Editing a nanobody against an archaeal cupin protein

The site on this target, a cupin type-2 domain-containing protein from Archaea, is a patch of strands and loops crowded with aspartate and glutamate, with a few nonpolar side chains among them. Carboxylates are costly to take out of water, so a binder has to cover this surface while accommodating its charge. Nothing here was measured in a lab: the structures and the effect of each edit are all computed.

Target sequence: MDVTNVPSADREESDHPVQVGSPLITDGVENAFDGTTVSAAEVTFRPGERTKFHAHAGVQILYVTGGVGMVGNREEEREVSEGDLVVFEPGEEHWHGTSEDAGSEFSHVYFLAEPDDGELTIQEAP

Starting nanobody: QVQLVESGGGLVQAGGSLRLSCAASGSIDDFKSMGWYRQAPGKQRELVAAIERGNIKAYADSVKGRFTLSRDNAKNTVYLQMNSLKPEDTAVYYCNVYIKGNYWGQGTQVTVSS

Folding the sequences together gives this model.
């Protein structure tokens, strides 16, 4: 059993290629079960920061912990705020973060359960 | 300190194949990702493919289905098999390891002639 207090966890800028900008990410939780990896951490997007469109091989759930942000797939975009739960299905191309003209930061925890040998597809800008 | 040794670039005709190798030396036990980026003249460096801890493989959608990333854990080496090459794949390909920061190789030129 592992316990992490998210509000007090250390944060680092993320250089992950999925990111636009360098959002802050906590030390998180990652546990491998035979055939599945489960991970969770909090991400904080400052104004102008977001993910690119991407697709995981497993389910991803966001829980909004602070501010107002945007989530989207290829069909729609939605504003989300503290207390909202968001579910992205396996293979769903999606993005999340601040809106283009945001004035404040947006934070959420992600929970991701994916096959160990799963693929992540990231839409690179042309 | 991490050192990256790249090999396998070159000139190839469209439709052809190349295999890139990158061997890491030094301590990479805590790496977050290892893989390949590319940069064409006048463009920004972009992800091609990377292995995250475990076996999760990230691909740019422009190369998915044509390029295959693999890793030899015992050798700390990643390979990029590049099939069905197109002229737009012409770029310098850089090996990358991310730990608490980025480590880059010197780059290897891949040129795909039409």
């Amino acid at each position: 059993m592992d316990v992490t207090n998210v509000p007090s966890a250390d944060r680092e800028e993320s250089d992950h290629p999925v990111q636009v900008g360098s959002p802050l990410i906590t030390d998180g939780v990652e546990n491998a079960f035979d055939g599945t990896t489960v991970s969770a951490a909090e991400v904080t997007f400052r104004p102008g920061e977001r993910t690119k469109f991407h697709a995981h091989a497993g389910v991803q759930i966001l829980y909004v912990t602070g501010g107002v942000g945007m989530v989207g797939n290829r069909e729609e975009e939605r504003e989300v705020s503290e207390g909202d739960l968001v579910v992205f299905e396996p293979g769903e191309e999606h993005w999340h973060g601040t809106s283009e003209d945001a004035g404040s930061e947006f934070s959420h925890v992600y929970f991701l359960a994916e096959p160990d040998d799963g693929e992540l597809t990231i839409q690179e800008a042309p | 300190q991490v050192q990256l040794v790249e090999s396998g670039g070159g000139l190839v005709q469209a439709g052809g194949s190349l295999r890139l190798s990158c061997a890491a030396s030094g301590s990479i036990d805590d790496f977050k990702s290892m893989g390949w980026y590319r940069q064409a003249p006048g463009k920004q460096r972009e992800l091609v493919a990377a292995i995250e801890r475990g076996n999760i493989k990230a691909y740019a959608d422009s190369v998915k289905g044509r390029f295959t990333l693999s890793r030899d854990n015992a050798k700390n080496t990643v390979y990029l098999q590049m099939n069905s090459l197109k002229p737009e794949d012409t770029a310098v390909y850089y090996c990358n390891v991310y730990i608490k920061g980025n480590y880059w190789g010197q780059g290897t030129q891949v040129t795909v002639s039409s």

Numbering is sequential along each chain and follows no antibody scheme. At the start, the binder's CDR2 and neighboring framework run alongside target residues 116 to 122, forming backbone hydrogen bonds. Binder L47, E52 and Y98 meet a target loop made of D15, H16 and P17. Every edit is to the binder, and each variant is built on the current lead, initially this starting design.

1. With I to H at position 56 and Y to E at position 59, both in CDR2, the binder's predicted hold loosens greatly. I56 lies against target E114, D116 and G118, and Y59 against target E119, but the variant has no reliable placement to compare. A glutamate near E119 could be repelled, though the two edits cannot be separated. Neither is kept.

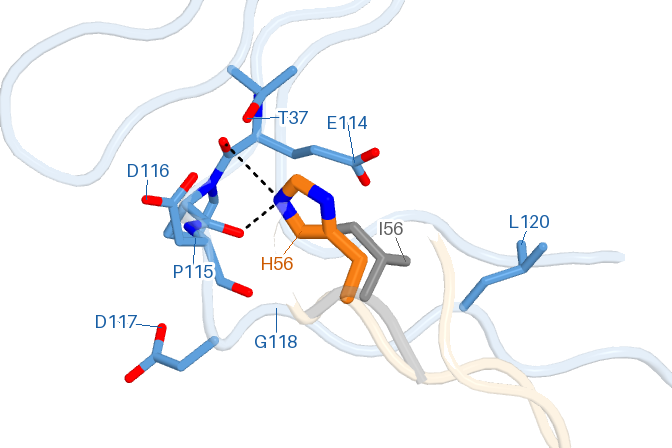
I to H at position 56 near target E114, D116 and G118, with the old side chain gray, the new one orange and target residues blue. Here and below, any dashes link polar atoms that lie close in one sampled model; the text follows the consensus of the predictions, so the two can differ.

2. N to G at position 55, in CDR2, is expected to weaken binding. N55 only grazes target D116, D117 and G118, and glycine grazes D116 alone. Such faint contacts explain little, although glycine may make the loop more flexible and costlier to order. N55 stays.

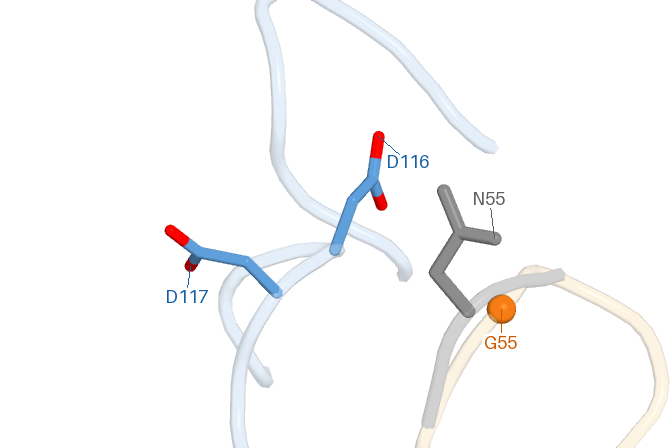
N to G at position 55 beside target D116 and D117.

3. The bottom line on I to F at position 56 with A to G at position 58 is much poorer predicted binding. In the current lead, A58 rests against target L120, and glycine removes that methyl group while phenylalanine adds bulk nearby. The variant's position on the target is too uncertain to show which matters, and both edits are dropped.

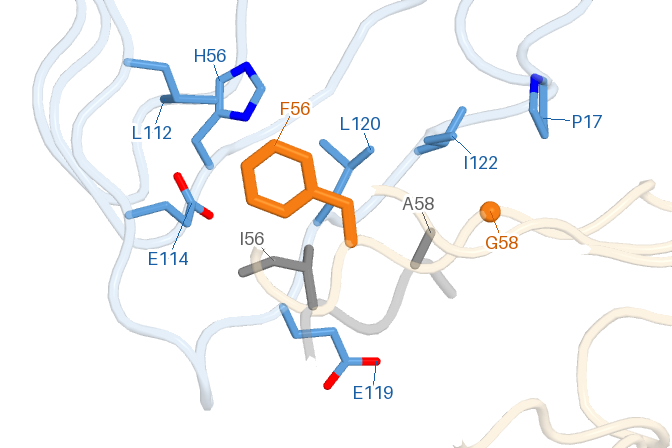
I to F at position 56 and A to G at position 58, with target P17, E114, L120 and I122.

4. Consider Y to R at position 98, in CDR3. Relative to the current lead, predicted affinity is raised. Tyrosine simply lies against target D15, whereas arginine keeps that contact and adds a salt bridge. Giving the carboxylate a positive partner probably accounts for the gain, and this variant becomes the current lead.

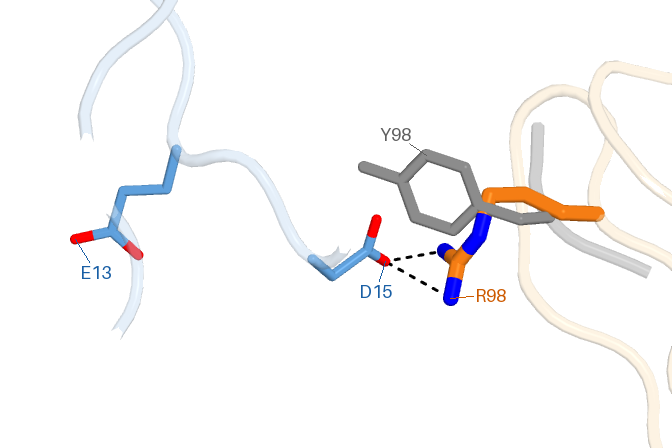
Y to R at position 98 near target E13 and D15.

5. In silico, with S to W at position 33 in CDR1 and R to S at position 53 in CDR2, affinity improves over the current lead. S33 has no consistent contact, but tryptophan spreads across target D15, H16 and P17. Meanwhile, position 53 gives up its salt bridge to target E30 and leaves the interface. The new packing may outweigh that loss, although neither edit is tested alone. Both are carried forward.

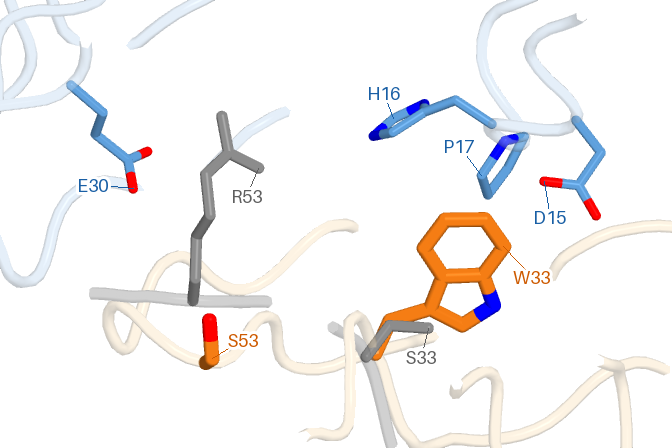
S to W at position 33 and R to S at position 53, with target D15, H16, P17 and E30.

6. The variant with E to F at position 52 and I to R at position 56, both in CDR2, is predicted to outperform the current lead. Position 52 trades a hydrogen bond to target H16 for ring packing against H16 and P17. R56 still touches target E114, and now forms salt bridges with E114 and D116 and a hydrogen bond to target T37. Binder K57 loses its backbone bond to target G118, while binder E46 no longer sits in a like-charge pairing with target E124. Both new side chains seem suited to their surroundings, and the pair joins the current lead.

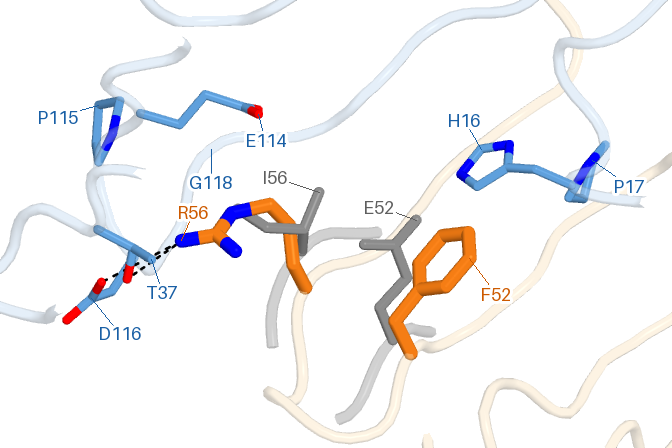
I to R at position 56 and E to F at position 52, with target H16, P17, T37, E114 and D116.

7. With A to M at position 58, the predicted hold is essentially unchanged. Methionine reaches beyond target L120 to P17 and I122, but binder L47 loses its contacts with target I122 and E124, and the E46 like-charge pairing returns. The gains and losses may cancel, so A58 stays.

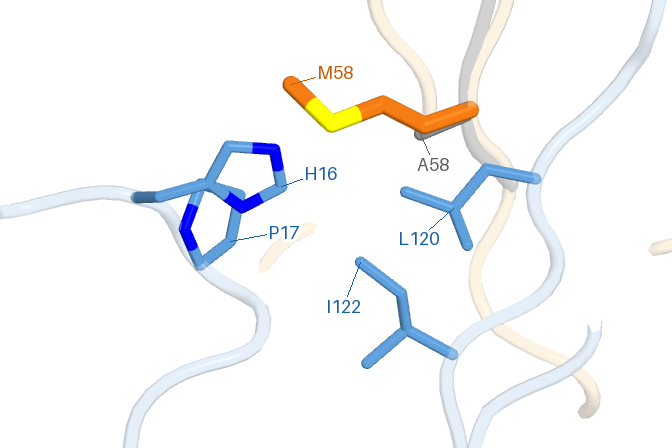
A to M at position 58 among target H16, P17, L120 and I122.

8. W to Y at position 33 with Y to I at position 59 is expected to weaken binding. Y33 touches target P17 and hydrogen-bonds to the backbone of D15, but covers less of that loop than tryptophan. I59 retains the contact with target E119 and the backbone bonds to L120 and I122. Binder N102 loses its hydrogen bond to target D15. Either smaller side chain could be responsible, and neither is kept.

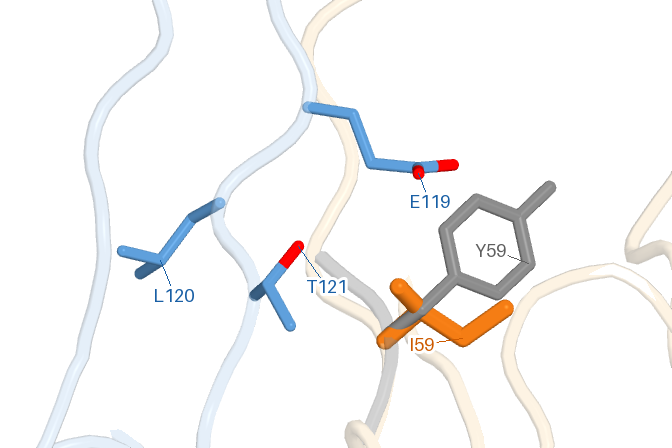
Y to I at position 59 beside target E119, L120 and T121.

9. The verdict on K to I at position 57, in CDR2, with Y to M at position 59 is poorer predicted binding. Both positions keep their backbone bonds to the target, but methionine lacks tyrosine's contact with target E119. Removing lysine also takes positive charge away from an acidic site. Either change may contribute, and the current lead stands.

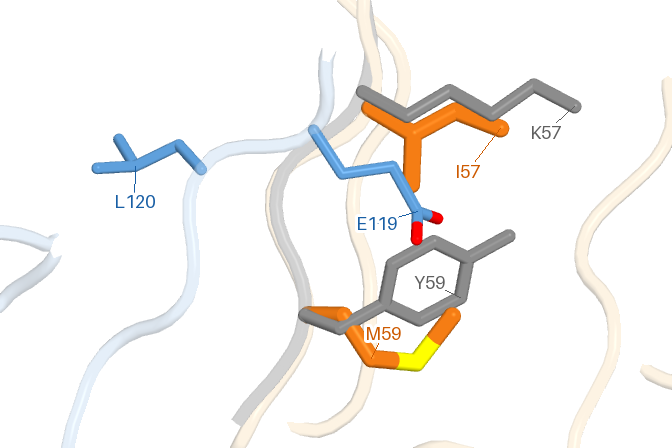
Y to M at position 59 and K to I at position 57, near target E119 and L120.

10. Consider W to N at position 33 with K to Y at position 57. Predicted affinity falls far below that of the current lead. Y57 preserves the backbone bond to target L120, but N33 makes no lasting contact. Binder R98 and N102 also lose their salt bridge and hydrogen bond to target D15. A weakened grip on that loop is a plausible cause, though Y57 may share the blame. Both edits are discarded.

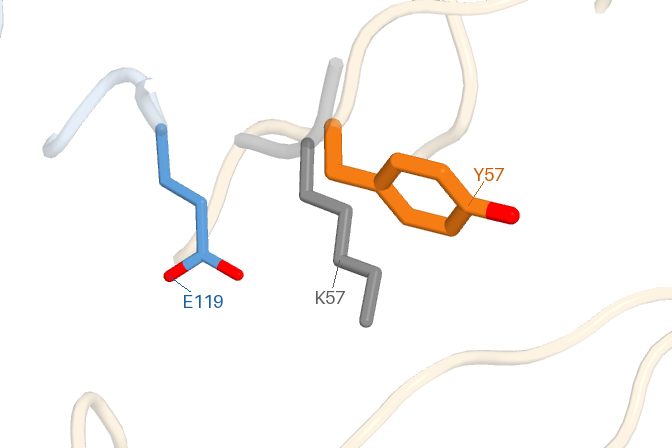
K to Y at position 57 beside target E119.

11. In silico, with K to P at position 32 in CDR1 and Y to L at position 59, affinity declines sharply. K32 only brushes target E12, which proline no longer does, and L59 reproduces tyrosine's contacts. Elsewhere, binder W33, F52 and L47 lose contact with target D15, H16 and I122, respectively. Proline may distort the backbone next to W33, but its effect is not isolated. The current lead is retained.

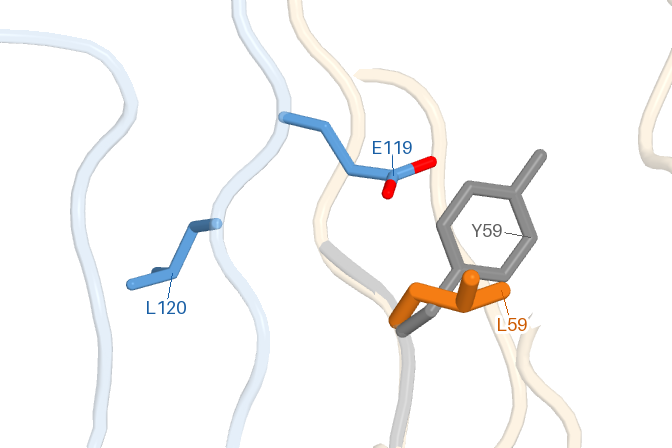
Y to L at position 59 near target E119 and L120.

12. The variant with R to H at position 56 and K to R at position 57 is predicted to underperform the current lead by a wide margin. Histidine touches and hydrogen-bonds to target E114, but both salt bridges and the bond to target T37 disappear. R57 adds a backbone bond to target G118, while binder L47 loses packing against target I122 and E124. Shorter and mostly neutral, histidine is probably a poor substitute among these acids. Neither edit is adopted.

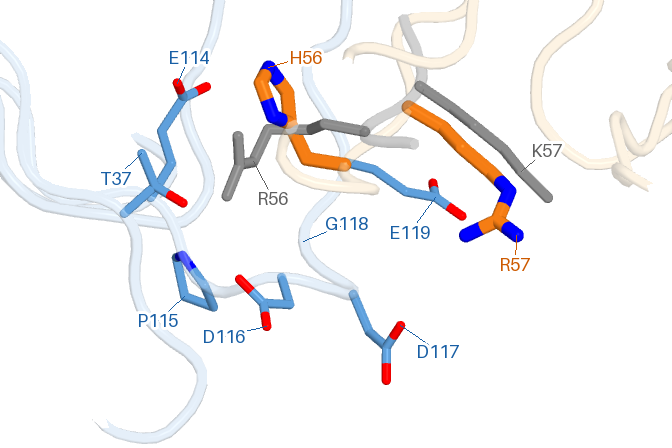
R to H at position 56 and K to R at position 57, with target T37, E114, D116 and G118.

13. With R to Y at position 56, the predicted hold loosens. Tyrosine hydrogen-bonds to target E114 and lies against E114 and L120, but cannot form arginine's salt bridges. Because this edit stands alone, it suggests that added packing does not make up for the lost charge pairing and T37 bond. R56 stays.

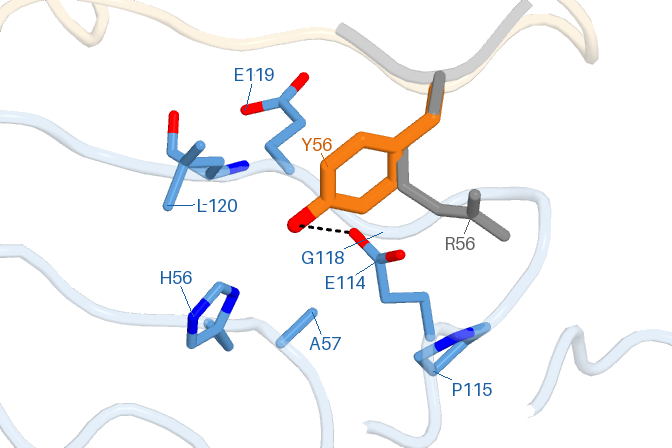
R to Y at position 56 among target E114, P115, G118 and L120.

14. R to N at position 56 is expected to weaken binding severely. Asparagine only skims target E114 and G118, and binder N102 loses its bond to target D15. With neither arginine's charge nor tyrosine's reach, asparagine seems to offer this patch very little. R56 again stays.

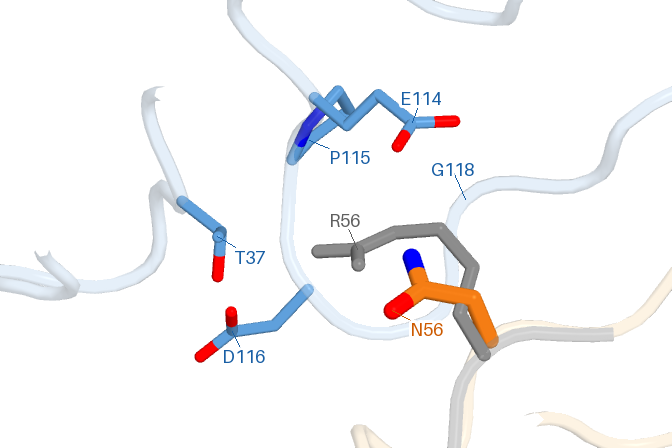
R to N at position 56 near target T37, E114, D116 and G118.

15. The bottom line on W to M at position 33 is that predicted binding is about the same. Methionine touches only target P17, and the bond from binder N102 to target D15 goes, while binder R98 gains a hydrogen bond to the backbone of D15. An aromatic ring thus appears dispensable, perhaps because covering P17 is the main job here. The current lead keeps W33.

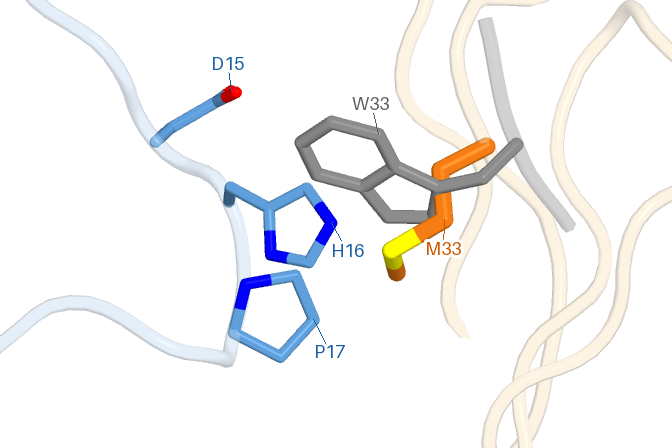
W to M at position 33 beside target D15, H16 and P17.

16. Consider F to L at position 52 with R to S at position 56. Predicted affinity is greatly lowered. Leucine only grazes target H16 and L120, where phenylalanine covers H16 and P17, and serine just reaches target G118 with no salt bridges. Losing arginine is costly even alone, so the price of leucine remains unknown. Both edits are dropped.

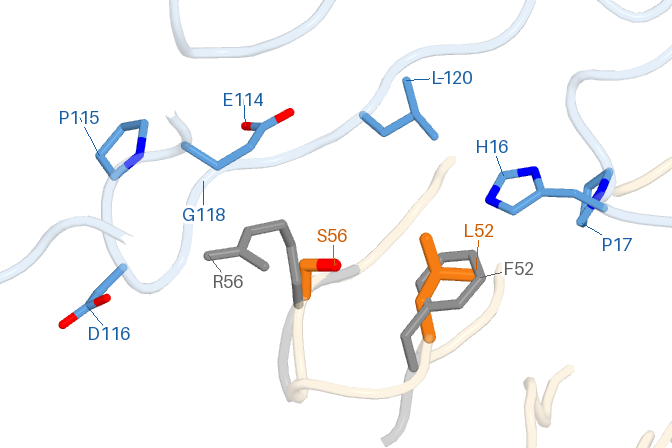
R to S at position 56 and F to L at position 52, with target H16, P17, E114 and D116.

17. In silico, with N to Y at position 102 in CDR3, affinity declines relative to the current lead. Tyrosine still hydrogen-bonds to target D15 and also lies against it. The contacts do not explain the decline, a reminder that touching more of a target is no guarantee of improvement. N102 stays.

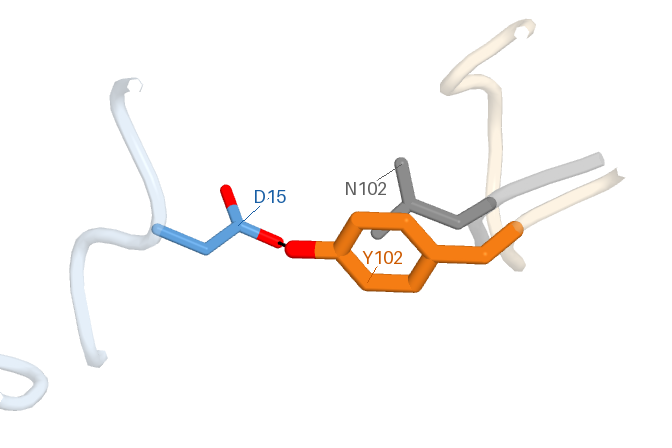
N to Y at position 102 beside target D15.

18. The variant with Y to K at position 59 and N to R at position 102 is predicted to fall far short of the current lead. K59 keeps its backbone bonds and forms a salt bridge with target E119, and R102 forms one with target D15. However, binder K64 loses its hydrogen bond and packing with target T121. The new bridges may add little, since E119 may be well hydrated and D15 already has R98. Neither edit is kept.

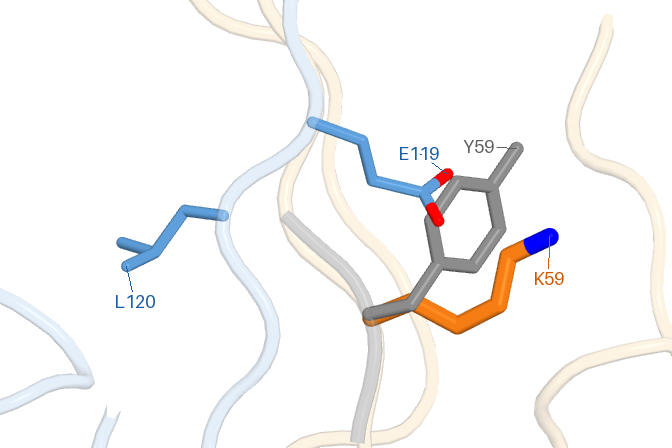
Y to K at position 59 near target E119 and L120.

19. With R to Y at position 56 and K to R at position 57, the predicted hold loosens. Y56 now touches only target L120, and R57 makes the same backbone bond as lysine. The outcome resembles that of tyrosine alone, suggesting that an arginine next door cannot replace the one at position 56. The current lead stands.

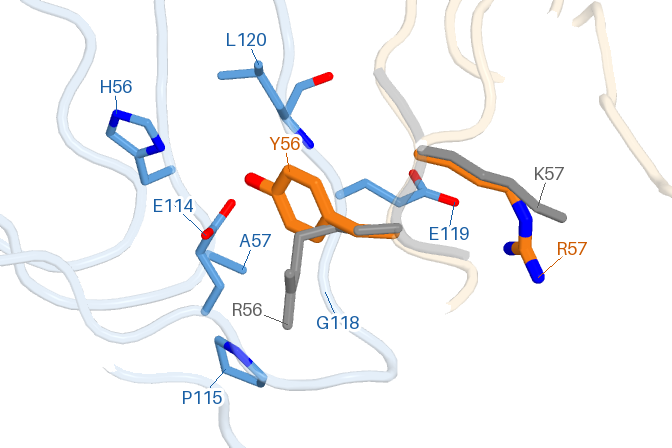
R to Y at position 56 and K to R at position 57, with target E114, G118, E119 and L120.

The best design overall is variant 6, which carries W33, F52, S53, R56 and R98. It is predicted to bind far better than the starting nanobody, and its interface is modelled with confidence.

Final nanobody: QVQLVESGGGLVQAGGSLRLSCAASGSIDDFKWMGWYRQAPGKQRELVAAIFSGNRKAYADSVKGRFTLSRDNAKNTVYLQMNSLKPEDTAVYYCNVRIKGNYWGQGTQVTVSS

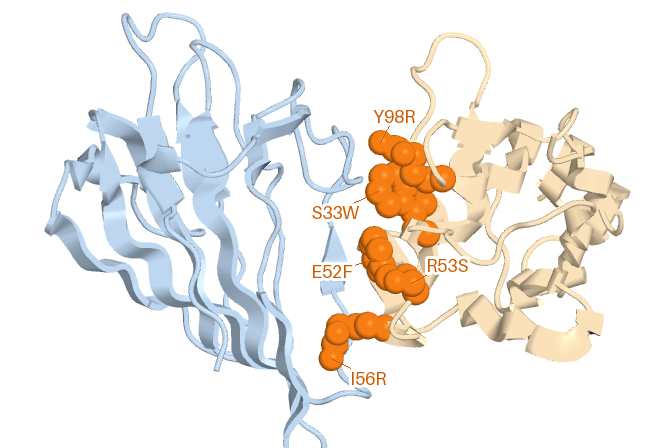
The whole final complex, with the target pale blue, the binder pale orange and side chains that differ from the start as orange spheres.

For this target, the predictions favor long, positive side chains at two binder positions: R56, facing target E114, D116 and T37, and R98, facing target D15. They also favor nonpolar cover for the target's H16 and P17, supplied by F52 and by tryptophan or methionine at position 33. Binder K57, Y59 and D61 pair through their backbones with target L120 and I122, supported by L47, A58 and K64.

The predictions argue against neutral replacements for R56, especially short ones, and against glycine at position 55 or tyrosine at position 102. Y59 and K57 are best left alone, since every variant that changes them fares worse, though always with a second edit present. Extra salt bridges are not automatically favored on this acidic surface: positive charge appears to help at particular positions, with the surrounding packing intact.